Mutating a minibinder against a Blautia PucR domain

The target was the PucR C-terminal helix-turn-helix domain-containing protein from Blautia.

Target sequence: MHGRLYGSHEKFCGRKQRSGDLCSGPRHDTAGYGRHTCAVSYTIELIRNHAHVTISHPALSVLDRYDCRNHTELKKTLKEYLNCERNYVKTAARLYIHRNSLLYRLKRIEELTGIDLDNEEIRLHLMLSYLLEE

Starting binder: NRKELLIFGQIILKARSGSSEIDDDVLKEVVKDTIKAAKSSKDKTVKKLLKEVEKDLKYYGPDSYYELFKDNPDVGRALLRLIIELIKQQ

Folding the sequences together gives this model.
Amino acid sequence: MHGRLYGSHEKFCGRKQRSGDLCSGPRHDTAGYGRHTCAVSYTIELIRNHAHVTISHPALSVLDRYDCRNHTELKKTLKEYLNCERNYVKTAARLYIHRNSLLYRLKRIEELTGIDLDNEEIRLHLMLSYLLEE
Amino acid sequence: NRKELLIFGQIILKARSGSSEIDDDVLKEVVKDTIKAAKSSKDKTVKKLLKEVEKDLKYYGPDSYYELFKDNPDVGRALLRLIIELIKQQ
């Protein structure tokens, strides 16, 4: 996986000279490879060199630990709430709970994590974080 | 592919936080490749989100994507919505 990307410094295609010059790496396939595969490899390599860490929202870990200790389903509840676009009735139905129970869980989620679920920026981060786990 | 799209989402999140660690050339490639993937999609939600992203990019005509996302949070959010929807289609 990752070692393969680094173990062959001749892998980069010679598409053009970029300041990063990632295309100066080793190549493994020569037939037409430089135009298609090299461009794709170069883009991925460039991104990984600049985006060093996976940015999962820490709230998921907080909820995971709480759920494990307390035998609750707050992490799952938040996932369904986001997937249902914050529709209380739809979310409660998918979770097989009453609306008042959902409201209580959402309040607990915000209390435990310190997040504001009315903030779209936070919701988008959370949604991407759940997708990273799938 | 799905793994690439996840990386794109993470890059956009990082750029919107105001980090100077993201080279503008990287942001340009992420935007370009995201739009290319979206144009290949038959999904109506993806096409709607793509229109919104393309409208914003044409309106602002950015010299710098870093500054665009920093100064116009709605543009970065629109792009992130598109990326998330593309991931769901994988």

All structures and binding outcomes here were computed, and none was tested by experiment.

1. The first variant changed the binder's G to A at position 9, E to A at 29 and K to M at 36, and was predicted to bind more weakly than the starting design. In helix 1, A9 pressed against the target's L128, which glycine had only grazed. In helix 2, A29 brushed the target's V40, while position 36 stayed out of contact. The binder shifted, perhaps because it had little room for a side chain at 9. The starting sequence remained the working design.

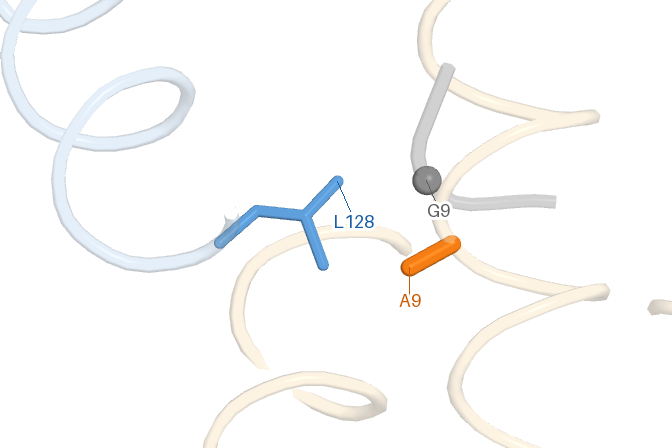
G to A at position 9 beside the target's L128, with the old side chain gray, the new one orange and target residues blue. Only one of the repeated predictions is pictured each time, with dashes for its possible hydrogen bonds; the text follows the consensus of the predictions, so the two can differ.

2. With G to W at position 9 and K to M at 14, predicted affinity fell sharply. W9 lay against the target's L124, H125 and L128, and M14 grazed its I47 instead of H50. The binder shifted, and although its L6 gained the target's L128, its L6, L13 and R77 lost their packing on L131, H125 and L124, respectively. The large ring may have crowded out its neighbors. Neither mutation was kept.

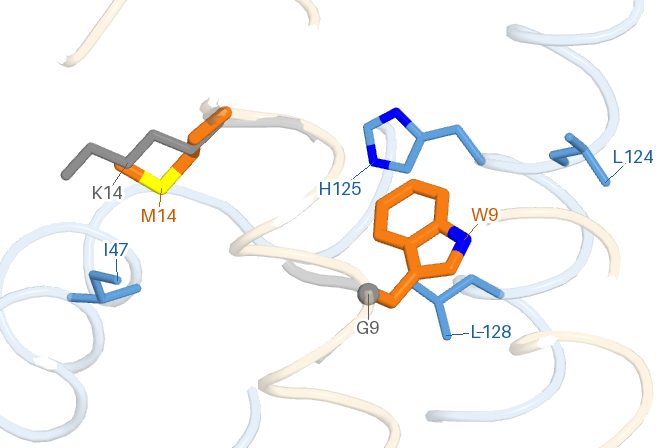
G to W at 9 and K to M at 14, with the old binder overlaid on the new pose, near target I47, L124, H125 and L128.

3. Changing R to H at position 2, E to R at 4 and Q to D at 10, all in helix 1, gave a variant predicted to bind far more weakly. It could not be placed reliably on the target. R2 had made a salt bridge with the target's E134 and a hydrogen bond to the backbone of L131, whereas E4 had no lasting contact. Q10 had skimmed the target's V53, I55, L128 and L132, a nonpolar setting probably ill suited to aspartate. The variant was dropped.

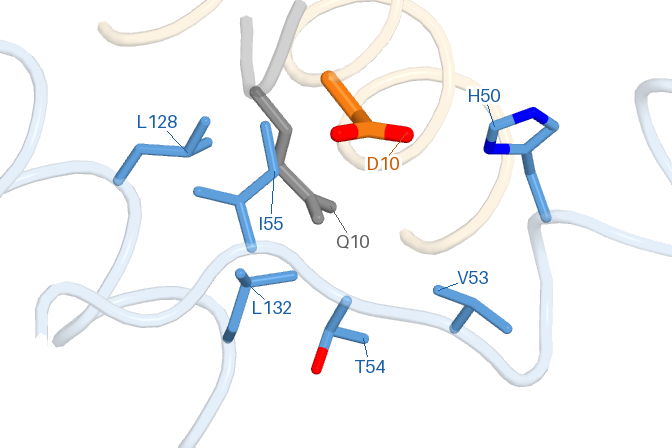
Q to D at 10 among target H50, V53, T54, I55, L128 and L132.

4. Predicted affinity was essentially unchanged by E to L at position 4, K to E at 14 and E to F at 29. L4 brushed the target's I47, E14 rested on its I55, and F29 covered its T43 and I47. As the binder shifted, its K88 also reached the target's L131. The added packing brought no net benefit, and the working design stood.

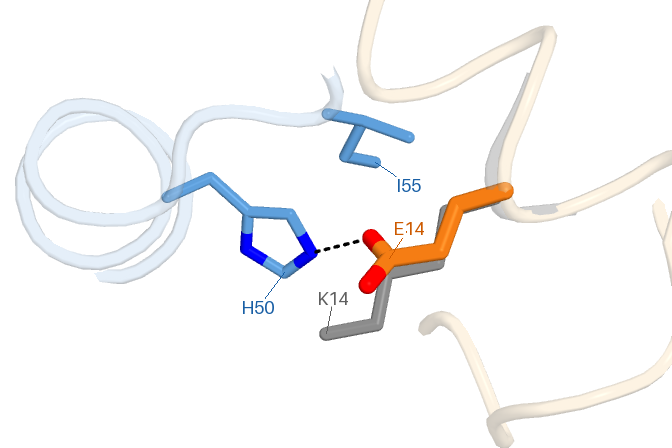
K to E at 14, with the old binder overlaid on the new pose, near target H50 and I55.

5. A variant with D to T at position 23 and R to G at 77 was predicted to bind about as tightly as the working design. Loop position 23 had no stable contact either way. In helix 5, R77 had packed against the target's L124 and formed salt bridges with E120 and E121, while glycine merely grazed L124. The contacts did not explain why this loss was tolerated. The mutations were not retained.

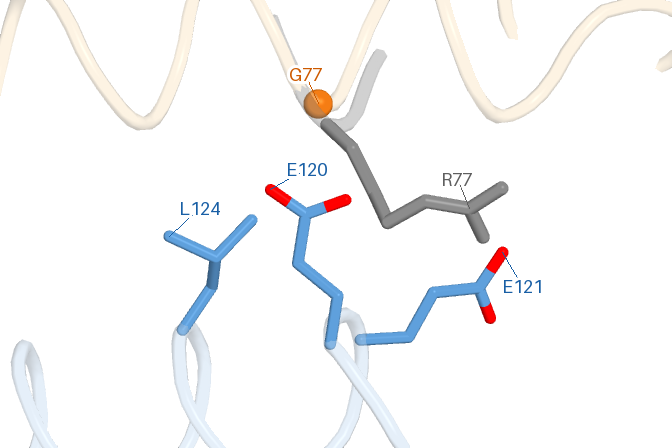
R to G at 77 beside target E120, E121 and L124.

6. The pair I to R at position 11 and L to F at 13 lowered predicted affinity greatly. I11 had packed against the target's I47, but R11 found no steady partner. The binder took a different pose, with F13 on the target's M127 and L131 rather than leucine's partners, H125 and L128. Replacing a nonpolar contact with a charge may have unseated helix 1. The variant was discarded.

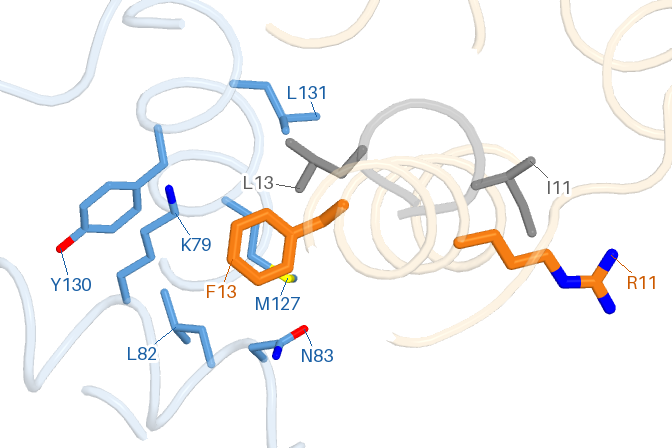
L to F at 13 and I to R at 11, with the old binder overlaid on the new pose, near target K79, L82, N83, M127, Y130 and L131.

7. After L to V at position 6, K to I at 14 and I to L at 87, the binder was predicted to bind much more weakly. The shorter V6 kept the target's L132 but lost L131, which the binder's I84 also released. L87 still met L131, and I14 packed against the target's V53. Poorer coverage of L131 was a plausible cause, and the working design was unchanged.

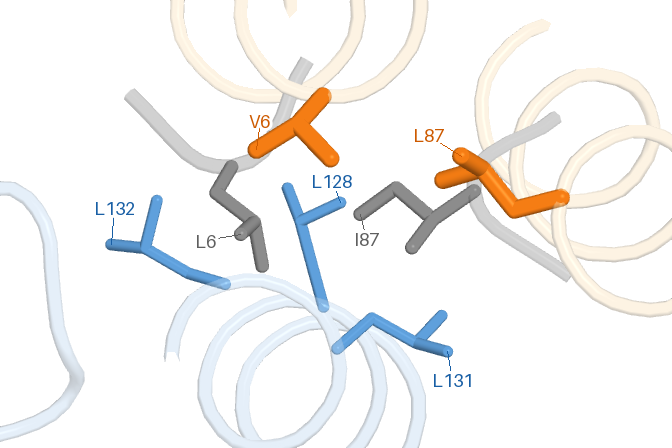
L to V at 6 and I to L at 87 beside target L128, L131 and L132.

8. The mutations I to M at position 7, R to Y at 16 and R to K at 81 left predicted affinity about level. M7 kept the target's I47 and R48 and added A51. Y16 lay against the target's E121 without arginine's salt bridge. K81 preserved both the salt bridge to the target's E120 and the packing on L124, suggesting that either basic residue could serve. None was carried forward.

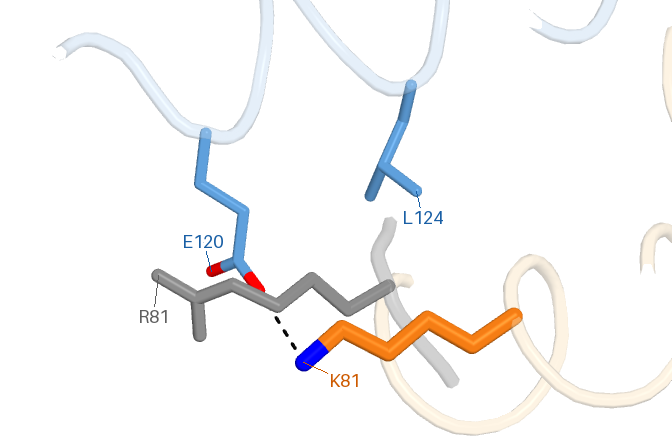
R to K at 81 beside target E120 and L124.

9. Predicted affinity dropped steeply with K to P at position 3 and I to L at 84. No dependable pose emerged. K3 had made no lasting contact, but proline can disturb a helix. I84 had fitted against the target's L124, M127 and L131, where leucine's different branching might fit less well. Either mutation could have been responsible, and both were dropped.

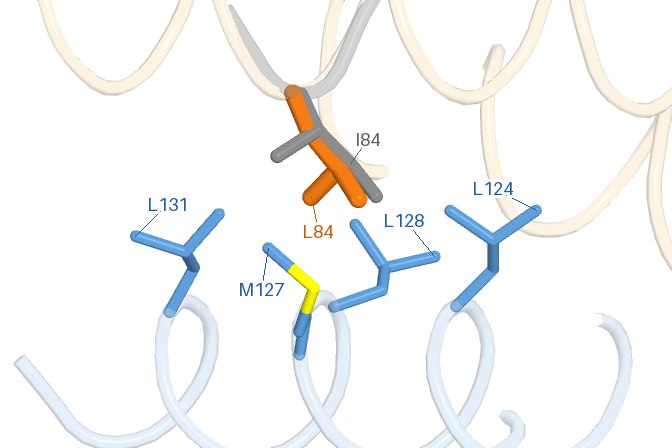
I to L at 84, with the variant overlaid on the earlier pose, near target L124, M127, L128 and L131.

10. A variant combining K to Y at position 3, I to T at 22 and K to L at 88 was predicted to bind far more weakly. Its placement was also uncertain. K3 had no steady partner, loop residue I22 had only brushed the target's H50, and K88 had skimmed its M127 and L131. Such light contacts did not account for the fall. The working design stood.

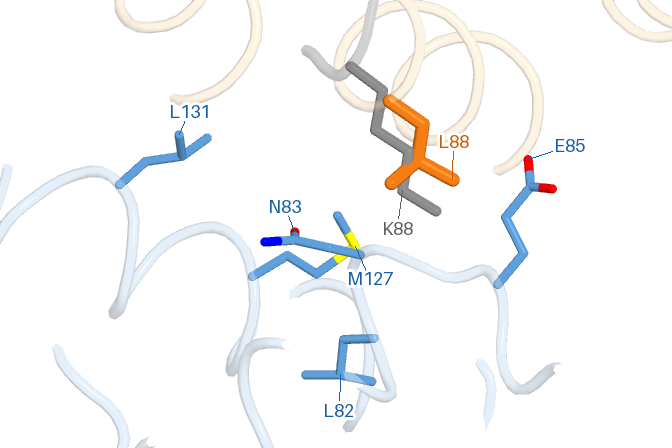
K to L at 88 near target L82, N83, E85, M127 and L131.

11. With I to E at position 7 and L to F at 13, the binder was predicted to bind more tightly. E7 formed a salt bridge with the target's R48 and packed against I44 instead of I47. F13 retained the target's H125 and L128 and reached I55 as well. In the shifted pose, the binder's Q10 packed on the target's L132 and its K14 hydrogen-bonded to T54, though R2 lost its backbone hydrogen bond and L80 loosened from the target's L124. F13 had also appeared in variant 6, so its effect seemed to depend on the accompanying mutation. This became the working design.

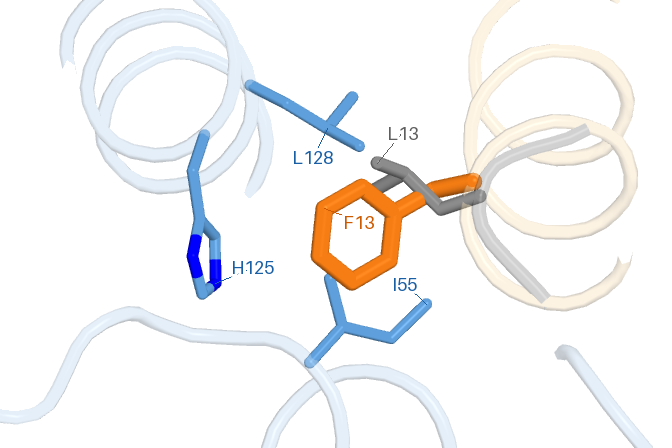
L to F at 13, with the old binder overlaid on the new pose, near target I55, H125 and L128.

12. Changing E to S at position 7, I to T at 84 and K to M at 88 caused a large fall in predicted affinity. No reliable pose was found. Serine could not reproduce the salt bridge to the target's R48, and threonine offered less nonpolar surface where I84 had met the target's L124 and M127. K88 had only grazed its L131. The effects could not be separated, and the variant was set aside.

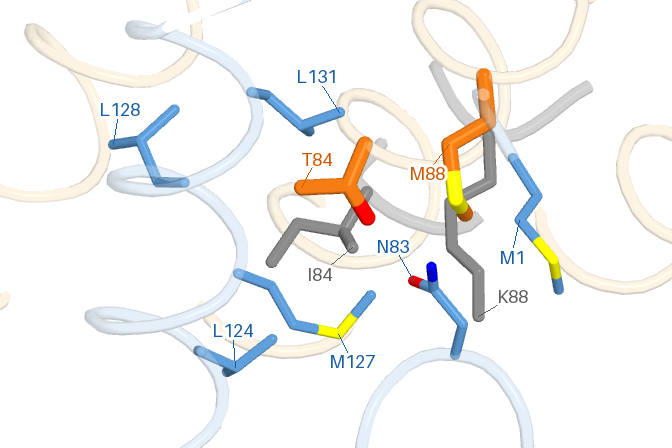
K to M at 88 and I to T at 84 near target M1, N83, L124, M127, L128 and L131.

13. The variant with Q to I at position 10 and V to L at 26 was predicted to bind about as well as the working design. I10 kept the target's A51, I55 and L132 and added I47, while L26 lost valine's contacts with the target's V40 and T43. The binder's R2 regained its backbone hydrogen bond and its K14 lost the one to T54. Gains and losses may have canceled, and neither mutation was kept.

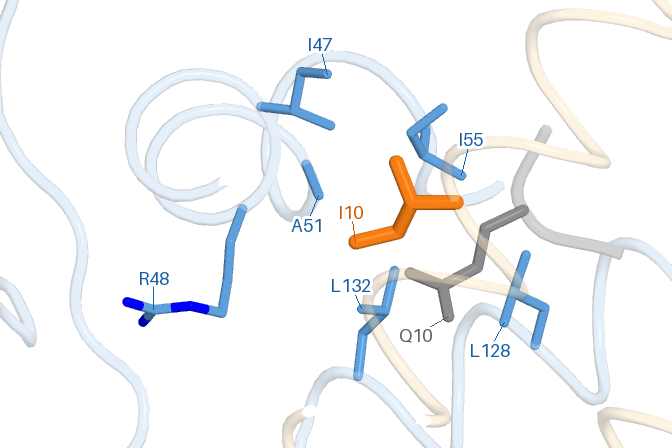
Q to I at 10 among target I47, R48, A51, I55, L128 and L132.

14. Predicted affinity fell with Q to V at position 10, K to S at 14 and R to D at 81. V10 kept the target's I55 and L132 but exchanged A51 for I44 and I47. S14 moved to the target's I47, giving up T54 and I55. D81 lost the salt bridge to the target's E120, which would be expected to repel it. Despite new packing elsewhere, the binder's F13 slipped off the target's I55 and its I84 off L124. The working design was retained.

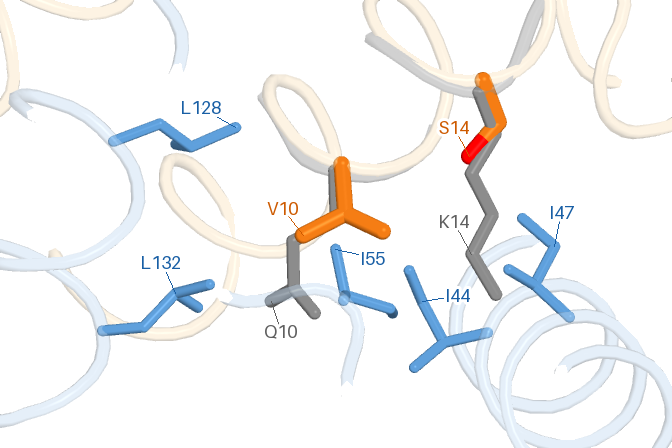
Q to V at 10 and K to S at 14, with the old binder overlaid on the new pose, near target I44, I47, I55, L128 and L132.

15. Predicted affinity rose with S to I at position 19, T to K at 45 and L to F at 80. Loop position 19 stayed out of contact. In helix 3, K45 formed a salt bridge with the target's E85, where threonine had no partner. F80 packed against the target's L124 and L128, whereas leucine had only grazed L124. The binder's K88 settled on the target's L131, while its K14 lost the hydrogen bond to T54. The charge pair and the larger ring may both have helped. All three mutations entered the working design.

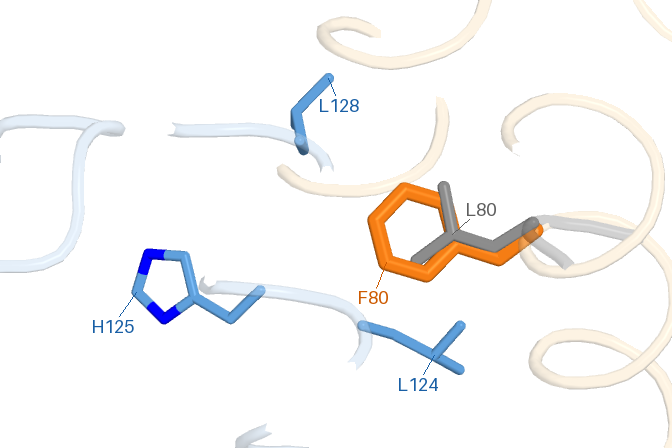
L to F at 80, with the old binder overlaid on the new pose, near target L124, H125 and L128.

16. With E to K at position 21 and R to F at 77, the binder was predicted to bind much more weakly. Loop position 21 had no stable contact before or after. F77 still lay against the target's E120, E121 and L124 but made no salt bridges. Since glycine had been tolerated in variant 5, lost charge pairing alone was an incomplete explanation. A bulky nonpolar ring against two carboxylates may have been worse than no side chain. The variant was not adopted.

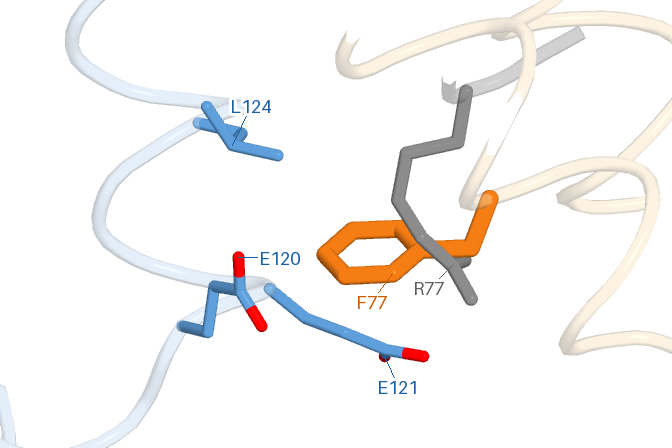
R to F at 77 beside target E120, E121 and L124.

Variant 15 was the best design overall and was predicted to bind far more tightly than the start. It carried I to E at position 7, L to F at 13, S to I at 19, T to K at 45 and L to F at 80.

Final binder: NRKELLEFGQIIFKARSGISEIDDDVLKEVVKDTIKAAKSSKDKKVKKLLKEVEKDLKYYGPDSYYELFKDNPDVGRALFRLIIELIKQQ

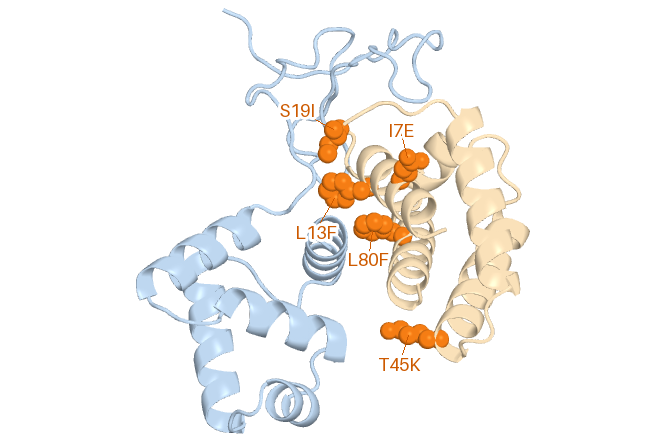
The final complex, with the target pale blue, the binder pale orange and side chains that differ from the start as orange spheres.

The predictions favored a binder that covered the target's nonpolar patch of L124, M127, L128, L131 and L132, along with H125 and the loop residue I55. Helix 1 did this with L6, Q10, F13 and K14, and helix 5 with F80, I84, I87 and K88. Aromatic rings at 13 and 80 accompanied the gains, although neither was tested alone.

Around that patch, the predictions favored positive charges facing the target's glutamates: binder R2 with E134, R16 with E121, K45 with E85, R77 with E120 and E121, and R or K at 81 with E120. The bridges from 16 and 77 could each be lost without a net predicted cost. The binder's E7 arrived with a gain, but its bridge to the target's R48 was not among the final design's main contacts.

The predictions argued for keeping G9, L6, I11 and I84 in the binder, and for avoiding aspartate at 10 or 81 and phenylalanine at 77. Variants that replaced K3 or K88 also fared badly. Each of these cautions came from mutations made in combination, so none established the effect of a single residue.